Scientist: A tyrosine stands out on one helix of our target, a SpoU-type tRNA/rRNA methyltransferase domain protein, amid a largely hydrophobic surface bordered by a long loop.

The target sequence is: MRKKSGEARENRHVRGRPGGSVRGNSLAEEDLVAKVREGSINFLLILDCVQDPHNLGAILRTADGAGVQAVIVPKDKSAGITDTVRRISVGAADSVPFVRVTNLSRAMKSLQEAGMWLVGTSDKAEKTLFETDLKGSLGLVIGAEGDGLRRLTEESCDFLVKLPMLGKVPCLNASVATGICLYEAVRQRMG

The starting minibinder is: MPFLWPEETEKEFMKWLKSLSKEFLENLIDAVEDVIKNADYYPEEEVENAETLYAYMKYVKENQ

This is the structural model for those sequences.
């Protein structure tokens, strides 16, 4: 009887909000992994080093609209759910489960072991986003503007995709890039 | 700005936009529009790219 109740653990984490800047719909990493293993969560967004609160707020709005079931960030190299992020996200920061993890690559491995495929973006990828199967238990991994995914994060993905080179701009805004990735995934999953 | 992209990439992107539901296209337009509305917070290159994408997205929306 390893799993007594996922709901109990989730409730404890929601009730256990710190007195700091982070509020909203927090979810513990352990509970997230259990829900992925059970299949109740099968559509995640993982952000590697998204530190601009405007980007994070906009990404949360897009994730909410796309039906993303949780957003995962590393504790050390990401914006938190600040007042600025809440304002920009127009409520999404309080509704989309937000999981802060101490070690992103370890969390990614746990998700993979729970049955999730992790697809990251890279300008070195062989296949485009549009050529890649995005159905099933899926985590999309989006990196920082300009620098993309950190090397360990990139190496931890099951597949890498590139976004089309759209003119002279090598760096899509992170929120727009996220939207393109998420809605292609949704298009495939609903089609 | 659509003329700055390679022809094959433009064709692929337009085909993809046309494959989206009206709802998904609108949500993506909203995301792009947010970057444009808040241009002061973003590098000029990101805003310029967003304006280019917006033009393609609006064209598809208005011709669907």
């Amino acid at each position: 009887m390893r799993k007594k109740s996922g709901e109990a653990r989730e409730n404890r984490h929601v009730r256990g909000r710190p007195g700091g800047s982070v509020r909203g719909n927090s979810l513990a990493e352990e509970d997230l992994v259990a829900k992925v293993r059970e299949g109740s969560i099968n559509f995640l967004l993982i952000l590697d080093c998204v530190q601009d609160p405007h980007n994070l707020g906009a990404i949360l709005r897009t994730a909410d609209g796309a039906g993303v079931q949780a957003v995962i960030v590393p504790k050390d190299k990401s914006a938190g759910i600040t007042d600025t992020v809440r304002r920009i996200s127009v409520g999404a920061a309080d509704s989309v489960p937000f999981v802060r993890v101490t070690n992103l690559s370890r969390a990614m491995k746990s998700l993979q072991e729970a049955g999730m495929w992790l697809v990251g973006t890279s300008d070195k990828a062989e296949k485009t986003l549009f050529e890649t199967d995005l159905k099933g238990s899926l985590g999309l991994v989006i990196g920082a503007e300009g620098d993309g995914l950190r090397r360990l994060t990139e190496e931890s993905c099951d597949f890498l995709v590139k976004l089309p080179m759209l003119g002279k701009v090598p760096c899509l805004n992170a929120s727009v890039a996220t939207g393109i990735c998420l809605y292609e995934a949704v298009r495939q999953r609903m089609g | 700005m659509p003329f700055l992209w390679p022809e094959e990439t433009e064709k692929e992107f337009m085909k993809w936009l046309k494959s989206l539901s009206k709802e998904f296209l609108e949500n993506l337009i909203d995301a792009v529009e947010d970057v444009i509305k808040n241009a002061d917070y973003y590098p000029e290159e990101e805003v310029e790219n967003a304006e280019t994408l917006y033009a393609y997205m609006k064209y598809v929306k208005e011709n669907q």

How do they meet?

Colleague: That tyrosine, Tyr183, touches binder Phe24, Asn27 and Leu28, while binder Trp5 and Phe13 reach the target loop at Leu166. All structures and binding changes here are predictions, not measurements.

Scientist: What does p.Leu20Lys + p.Tyr41Phe do to the binder?

Colleague: It underperforms in silico, so the start remains our baseline, the best design so far. Binder Leu20, in a loop, rests against target Arg187; lysine loses that contact. Phe41 still meets target His54, but the pose shifts, and either mutation could be responsible.

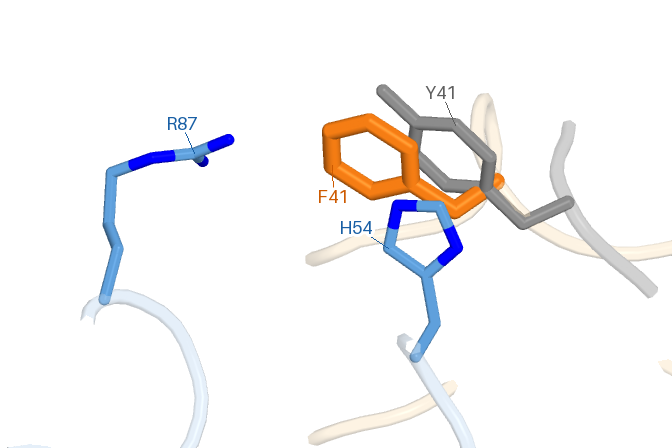
Binder p.Tyr41Phe, old side chain gray and new orange, with target His54 and Arg87 in blue. In every panel, a dashed line is a polar contact in that particular model; the text counts only contacts that most of the models share.

Scientist: And p.Leu4Glu + p.Trp16Phe?

Colleague: This variant is expected to help and becomes the baseline. In the binder's first helix, Phe16 gives up tryptophan's hydrogen bond to target Glu184, keeps its packing against Phe130, Ile180 and Glu184, and adds Tyr183. The smaller ring may fit better. Position 4 makes no lasting contact either way, though it could contribute.

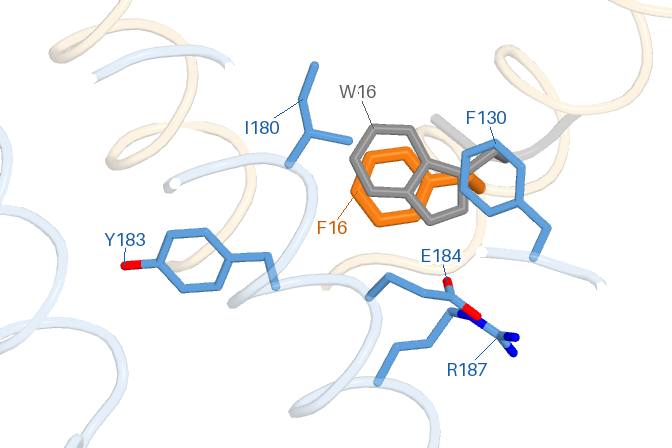
Binder p.Trp16Phe with target Phe130, Ile180, Tyr183 and Glu184.

Scientist: What about p.Phe16Ile + p.Asn27Arg + p.Asn49Val + p.Leu53Met?

Colleague: It underperforms badly in silico. Ile16 retains only target Phe130, Arg27 loses the hydrogen bond to target Tyr183, and Val49 loses one to the target backbone at Val169. Met53 trades target Leu166 for Leu172 and Val176. Several losses probably add up.

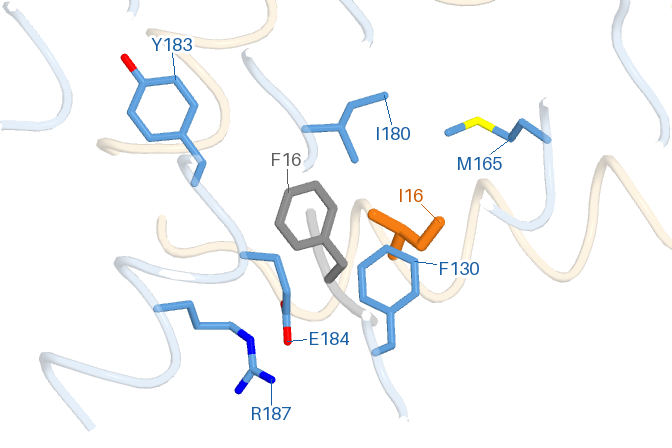
Binder p.Phe16Ile with target Phe130, Ile180 and Tyr183.

Scientist: How does p.Val32Leu + p.Asn49Val fare?

Colleague: The pair is expected to hurt. Position 32 touches target Val176 either way. In the third helix, Val49 stays against target Cys171, but its side chain cannot hydrogen-bond to the Val169 backbone. That is a plausible cost, although the bulkier leucine may also matter.

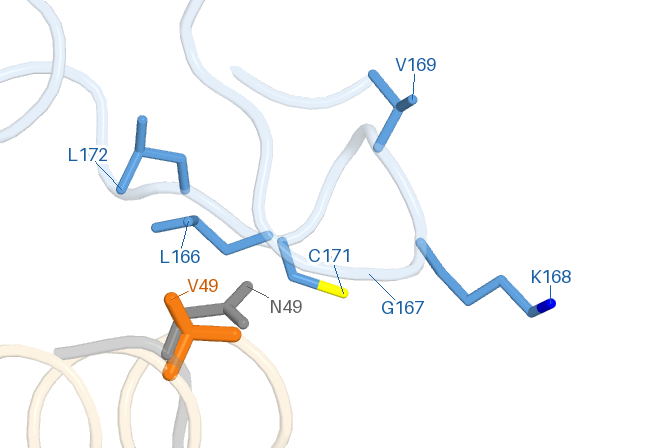
Binder p.Asn49Val with target Val169 and Cys171.

Scientist: And p.Ser19Asp + p.Asn27Ile + p.Leu28Gln + p.Asn49Val?

Colleague: In silico, it underperforms by a wide margin. Asp19 gains a salt bridge to target Arg187, but both replaced asparagines lose their hydrogen bonds, to target Tyr183 and Val169. Gln28 loses target Ile180 and puts a polar amide against a nonpolar surface, which is probably unfavorable.

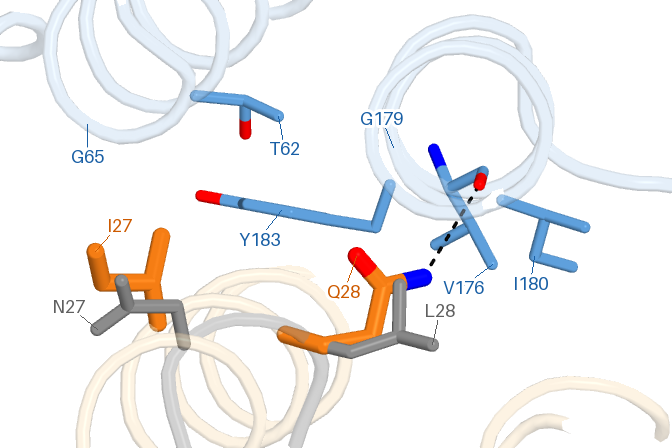
Binder p.Asn27Ile + p.Leu28Gln with target Gly179, Ile180 and Tyr183.

Scientist: What happens with p.Ala31Leu?

Colleague: It outperforms the baseline in silico and is carried forward. In the second helix, alanine only grazes target Thr62 and Val176, whereas leucine settles against Ser175 and Val176. Some neighboring packing is lost, while binder Asn27 gains a hydrogen bond to target Thr62. The longer side chain seems to fill spare room.

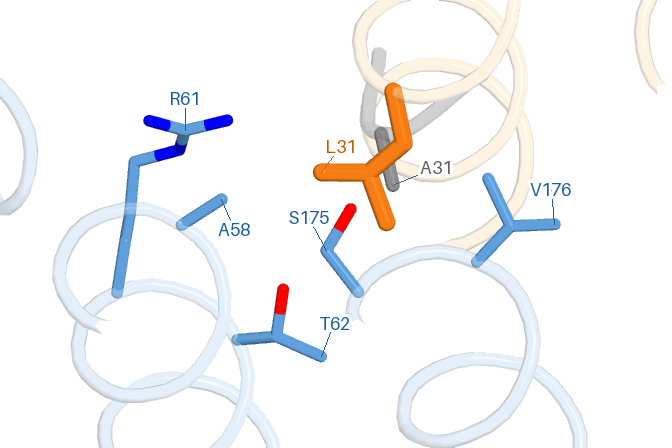
Binder p.Ala31Leu with target Thr62, Ser175 and Val176.

Scientist: And p.Phe13Val + p.Leu28Ala + p.Tyr41Asn + p.Lys58His?

Colleague: These mutations are expected to hurt severely. Ala28 no longer reaches target Gly179 and Tyr183, and Asn41 loses the hydrogen bonds that the baseline's tyrosine makes to target Asp52 and His54. Positions 13 and 58 have little or no contact either way. The binder sits differently, perhaps because several side chains shrink together.

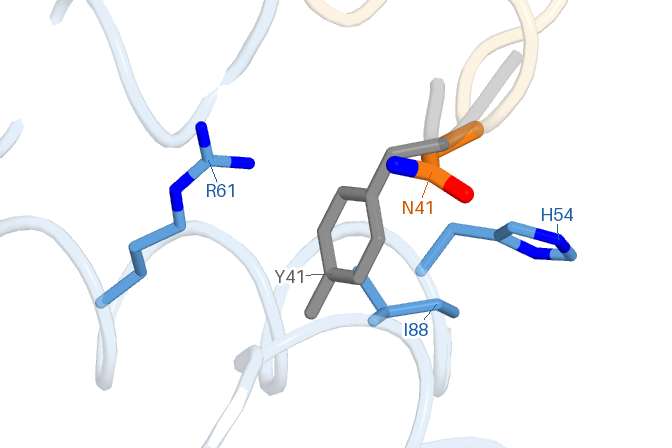
Binder p.Tyr41Asn with target His54, Arg61 and Ile88, the old binder overlaid on the new pose.

Scientist: What about p.Phe13Tyr + p.Tyr41Arg?

Colleague: Predicted binding is about level, so the baseline stays. Where Phe13 hardly reaches the target, Tyr13 lies against its Phe130, Pro164, Leu166 and Ile180 and hydrogen-bonds to the Pro164 backbone. Arg41 still touches target His54 but loses both hydrogen bonds. A gain and a loss may cancel, or both may be small.

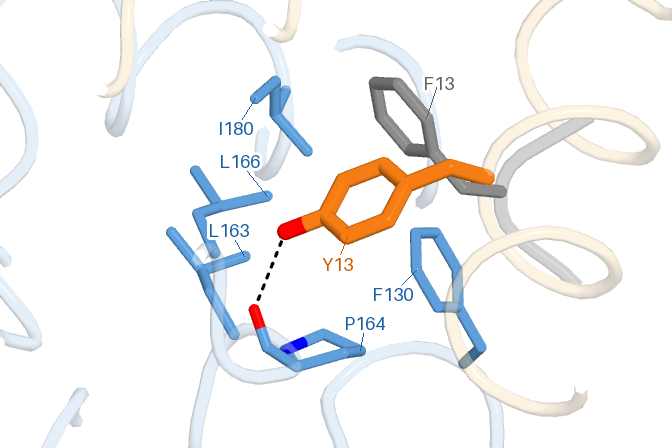
Binder p.Phe13Tyr with target Phe130, Pro164, Leu166 and Ile180.

Scientist: How does p.Phe3Val + p.Phe13Tyr + p.Phe24His + p.Glu48Leu fare?

Colleague: This variant outperforms in silico, and all four mutations join the baseline. Tyr13 again meets those four target residues, and as the pose shifts, binder Thr9 hydrogen-bonds to the backbone of target Met165. Val3 lets go of target Leu166 and Gly167, His24 keeps target Tyr183 but loses Val186, and Leu48 has no stable partner. Tyr13 is a plausible contributor, but nothing isolates it.

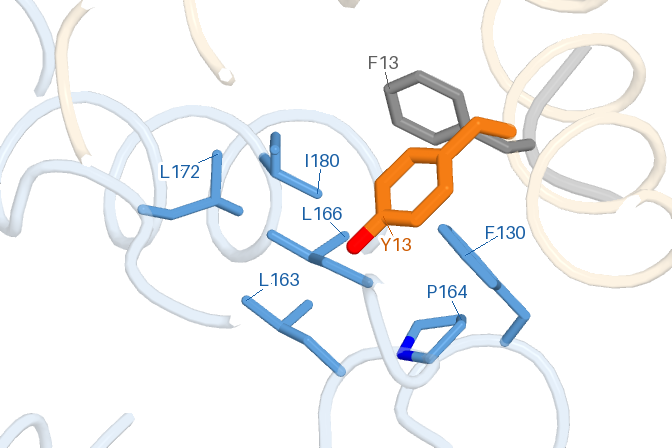
Binder p.Phe13Tyr with target Phe130, Pro164, Leu166 and Leu172.

Scientist: And p.Glu12Ala?

Colleague: It makes little predicted difference and is not kept. Alanine, in the first helix, still touches target Phe130 while losing Pro164, suggesting that glutamate's charge and length add little here.

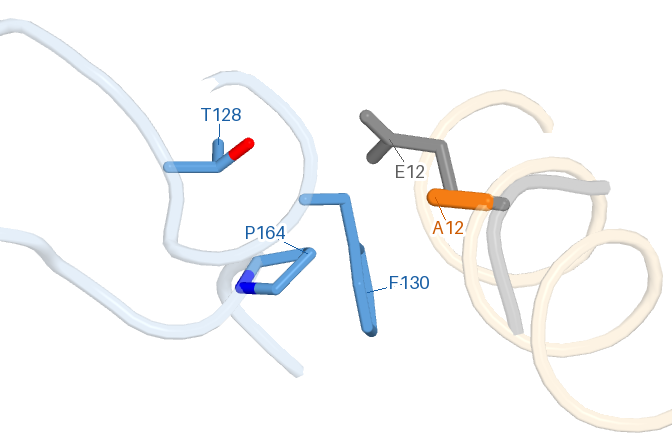
Binder p.Glu12Ala with target Thr128, Phe130 and Pro164.

Scientist: What does p.Ala39Gly + p.Tyr41Arg do?

Colleague: In silico it roughly matches the baseline, which stays. Position 39 has no regular partner either way. Arg41 loses target Asp52 but still packs against and hydrogen-bonds to His54, so a long polar side chain can apparently stand in for tyrosine.

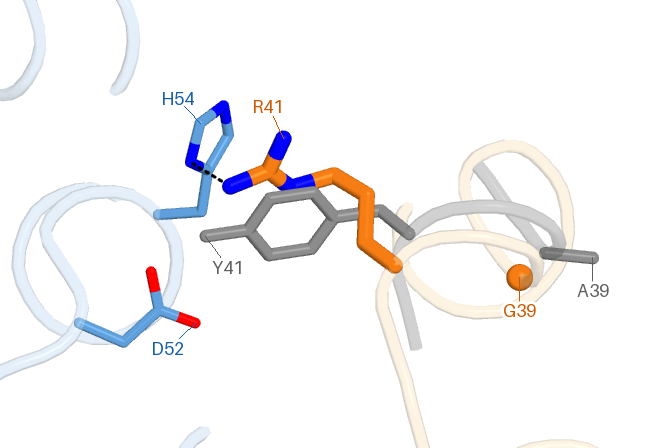
Binder p.Ala39Gly + p.Tyr41Arg with target Asp52 and His54.

Scientist: And p.Trp5Phe?

Colleague: That is expected to hurt. Both rings, in the binder's opening loop, rest on target Leu166. However, binder Thr9 loses its packing and hydrogen bond with target Met165, while new contacts form elsewhere. The larger ring may help position this stretch of the binder.

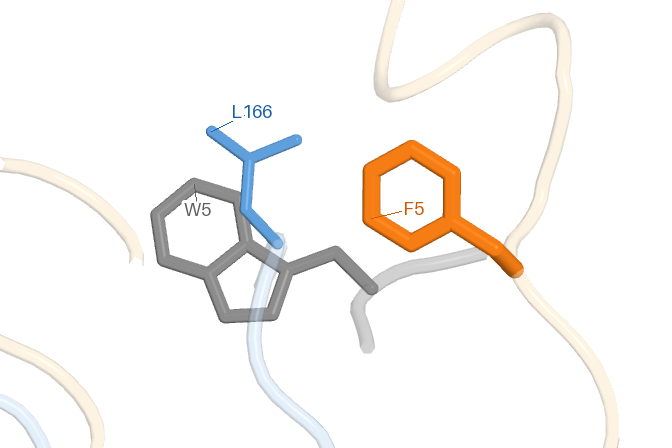
Binder p.Trp5Phe with target Leu166, the old binder overlaid on the new pose.

Scientist: How about p.Glu10Tyr + p.Asn49Lys?

Colleague: The variant underperforms in silico. Neither residue at position 10 holds a target contact. In this baseline, Asn49 hydrogen-bonds to the target backbone at Val169 and Cys171. Lysine instead lies against Met165 and Leu172, probably a poor exchange for those bonds.

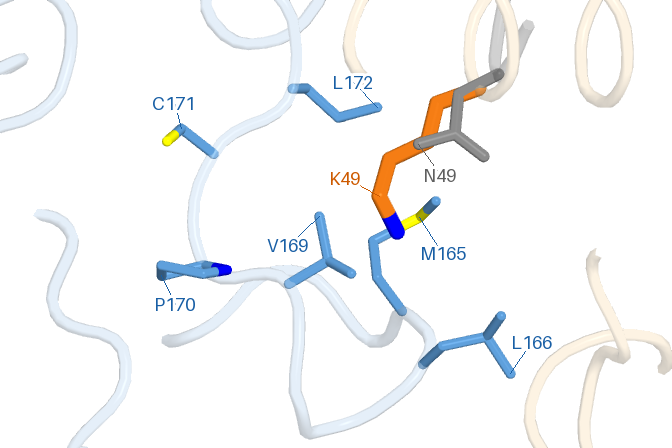
Binder p.Asn49Lys with target Met165, Val169, Cys171 and Leu172.

Scientist: And p.Leu28Ile + p.Glu45Lys + p.Glu46Asp + p.Leu53Met?

Colleague: Together they are expected to hurt. The shorter Asp46 loses glutamate's packing along target Cys171, Leu172 and Asn173 and its hydrogen bond to Asn173, yet remains near the like charge of target Glu145. Lys45 loses target Val169, Ile28 trades target Gly179 for Tyr183, and position 53 stays marginal. Shortening residue 46 may be the main cost, but is not tested alone.

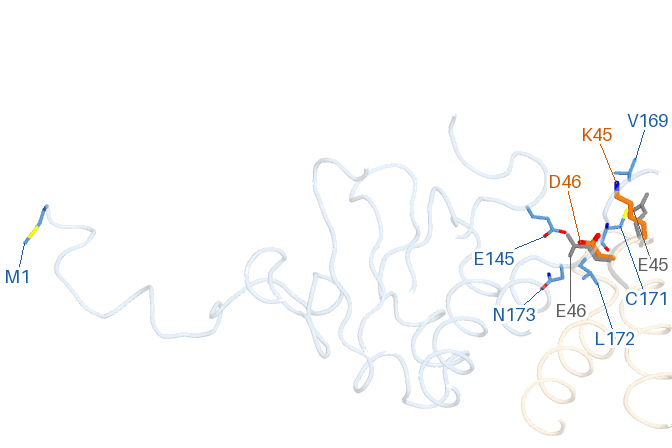
Binder p.Glu45Lys + p.Glu46Asp with target Glu145, Cys171 and Asn173.

Scientist: What about p.Glu12Ala + p.Asn27Glu?

Colleague: Predicted binding is essentially unchanged, and neither is kept. Ala12 retains target Phe130 and Pro164. Glu27 stays against target Tyr183 without the hydrogen bond, which therefore looks dispensable.

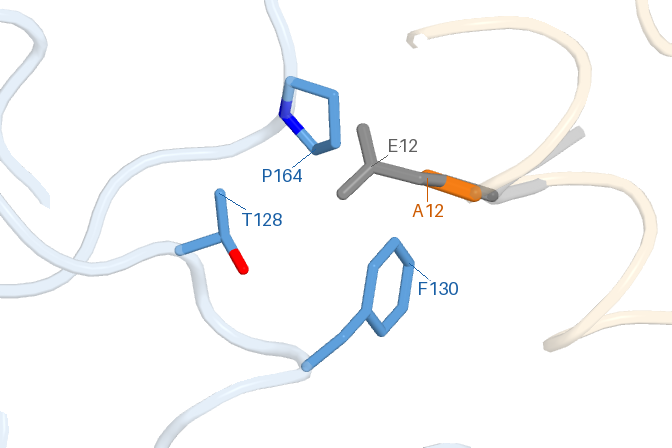
Binder p.Glu12Ala beside target Thr128, Phe130 and Pro164.

Scientist: And p.Asn49Lys alone?

Colleague: It underperforms in silico. Lysine hydrogen-bonds to the target backbone at Leu166 and Val169 but loses the bond to Cys171. Binder Trp5 also loses target Leu166, and binder Thr9 its bond to target Met165. Asparagine's compact amide seems to suit this loop better than a long, charged chain.

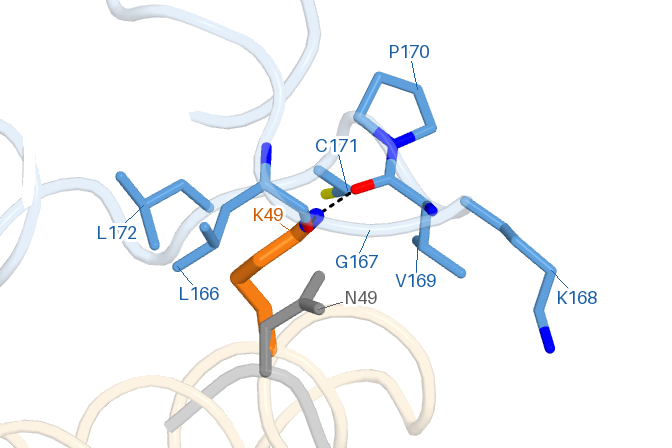
Binder p.Asn49Lys with target Leu166, Val169 and Cys171.

Scientist: Which design is best overall?

Colleague: The one carrying p.Phe3Val + p.Leu4Glu + p.Phe13Tyr + p.Trp16Phe + p.Phe24His + p.Ala31Leu + p.Glu48Leu. It far outperforms the start in silico, with a confidently predicted interface.

Its sequence is: MPVEWPEETEKEYMKFLKSLSKEHLENLIDLVEDVIKNADYYPEEEVLNAETLYAYMKYVKENQ

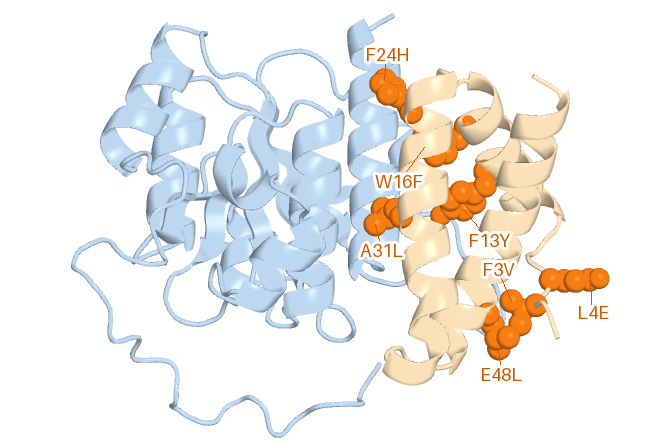
The final complex, target pale blue and binder pale orange, with side chains that differ from the start as orange spheres.

Scientist: So what does this target want from a binder?

Colleague: The predictions favor aromatic rings at binder positions 13 and 16, tyrosine and phenylalanine, over target Phe130 and Ile180, and leucines at 28 and 31 against the helix bearing Tyr183. Along the target loop, they favor binder Trp5 for packing, Asn49 for backbone hydrogen bonds and Glu46 for reach. Binder position 41 accepts tyrosine or arginine, 12 tolerates alanine, and 27 tolerates glutamate.

Single mutations support Leu31, Trp5 and Asn49 most directly; the other preferences rest on combined changes. The predictions argue against shrinking the ring at 5, placing valine or lysine at 49 and, less certainly, removing the ring at 16, making 28 small or polar, or shortening 46.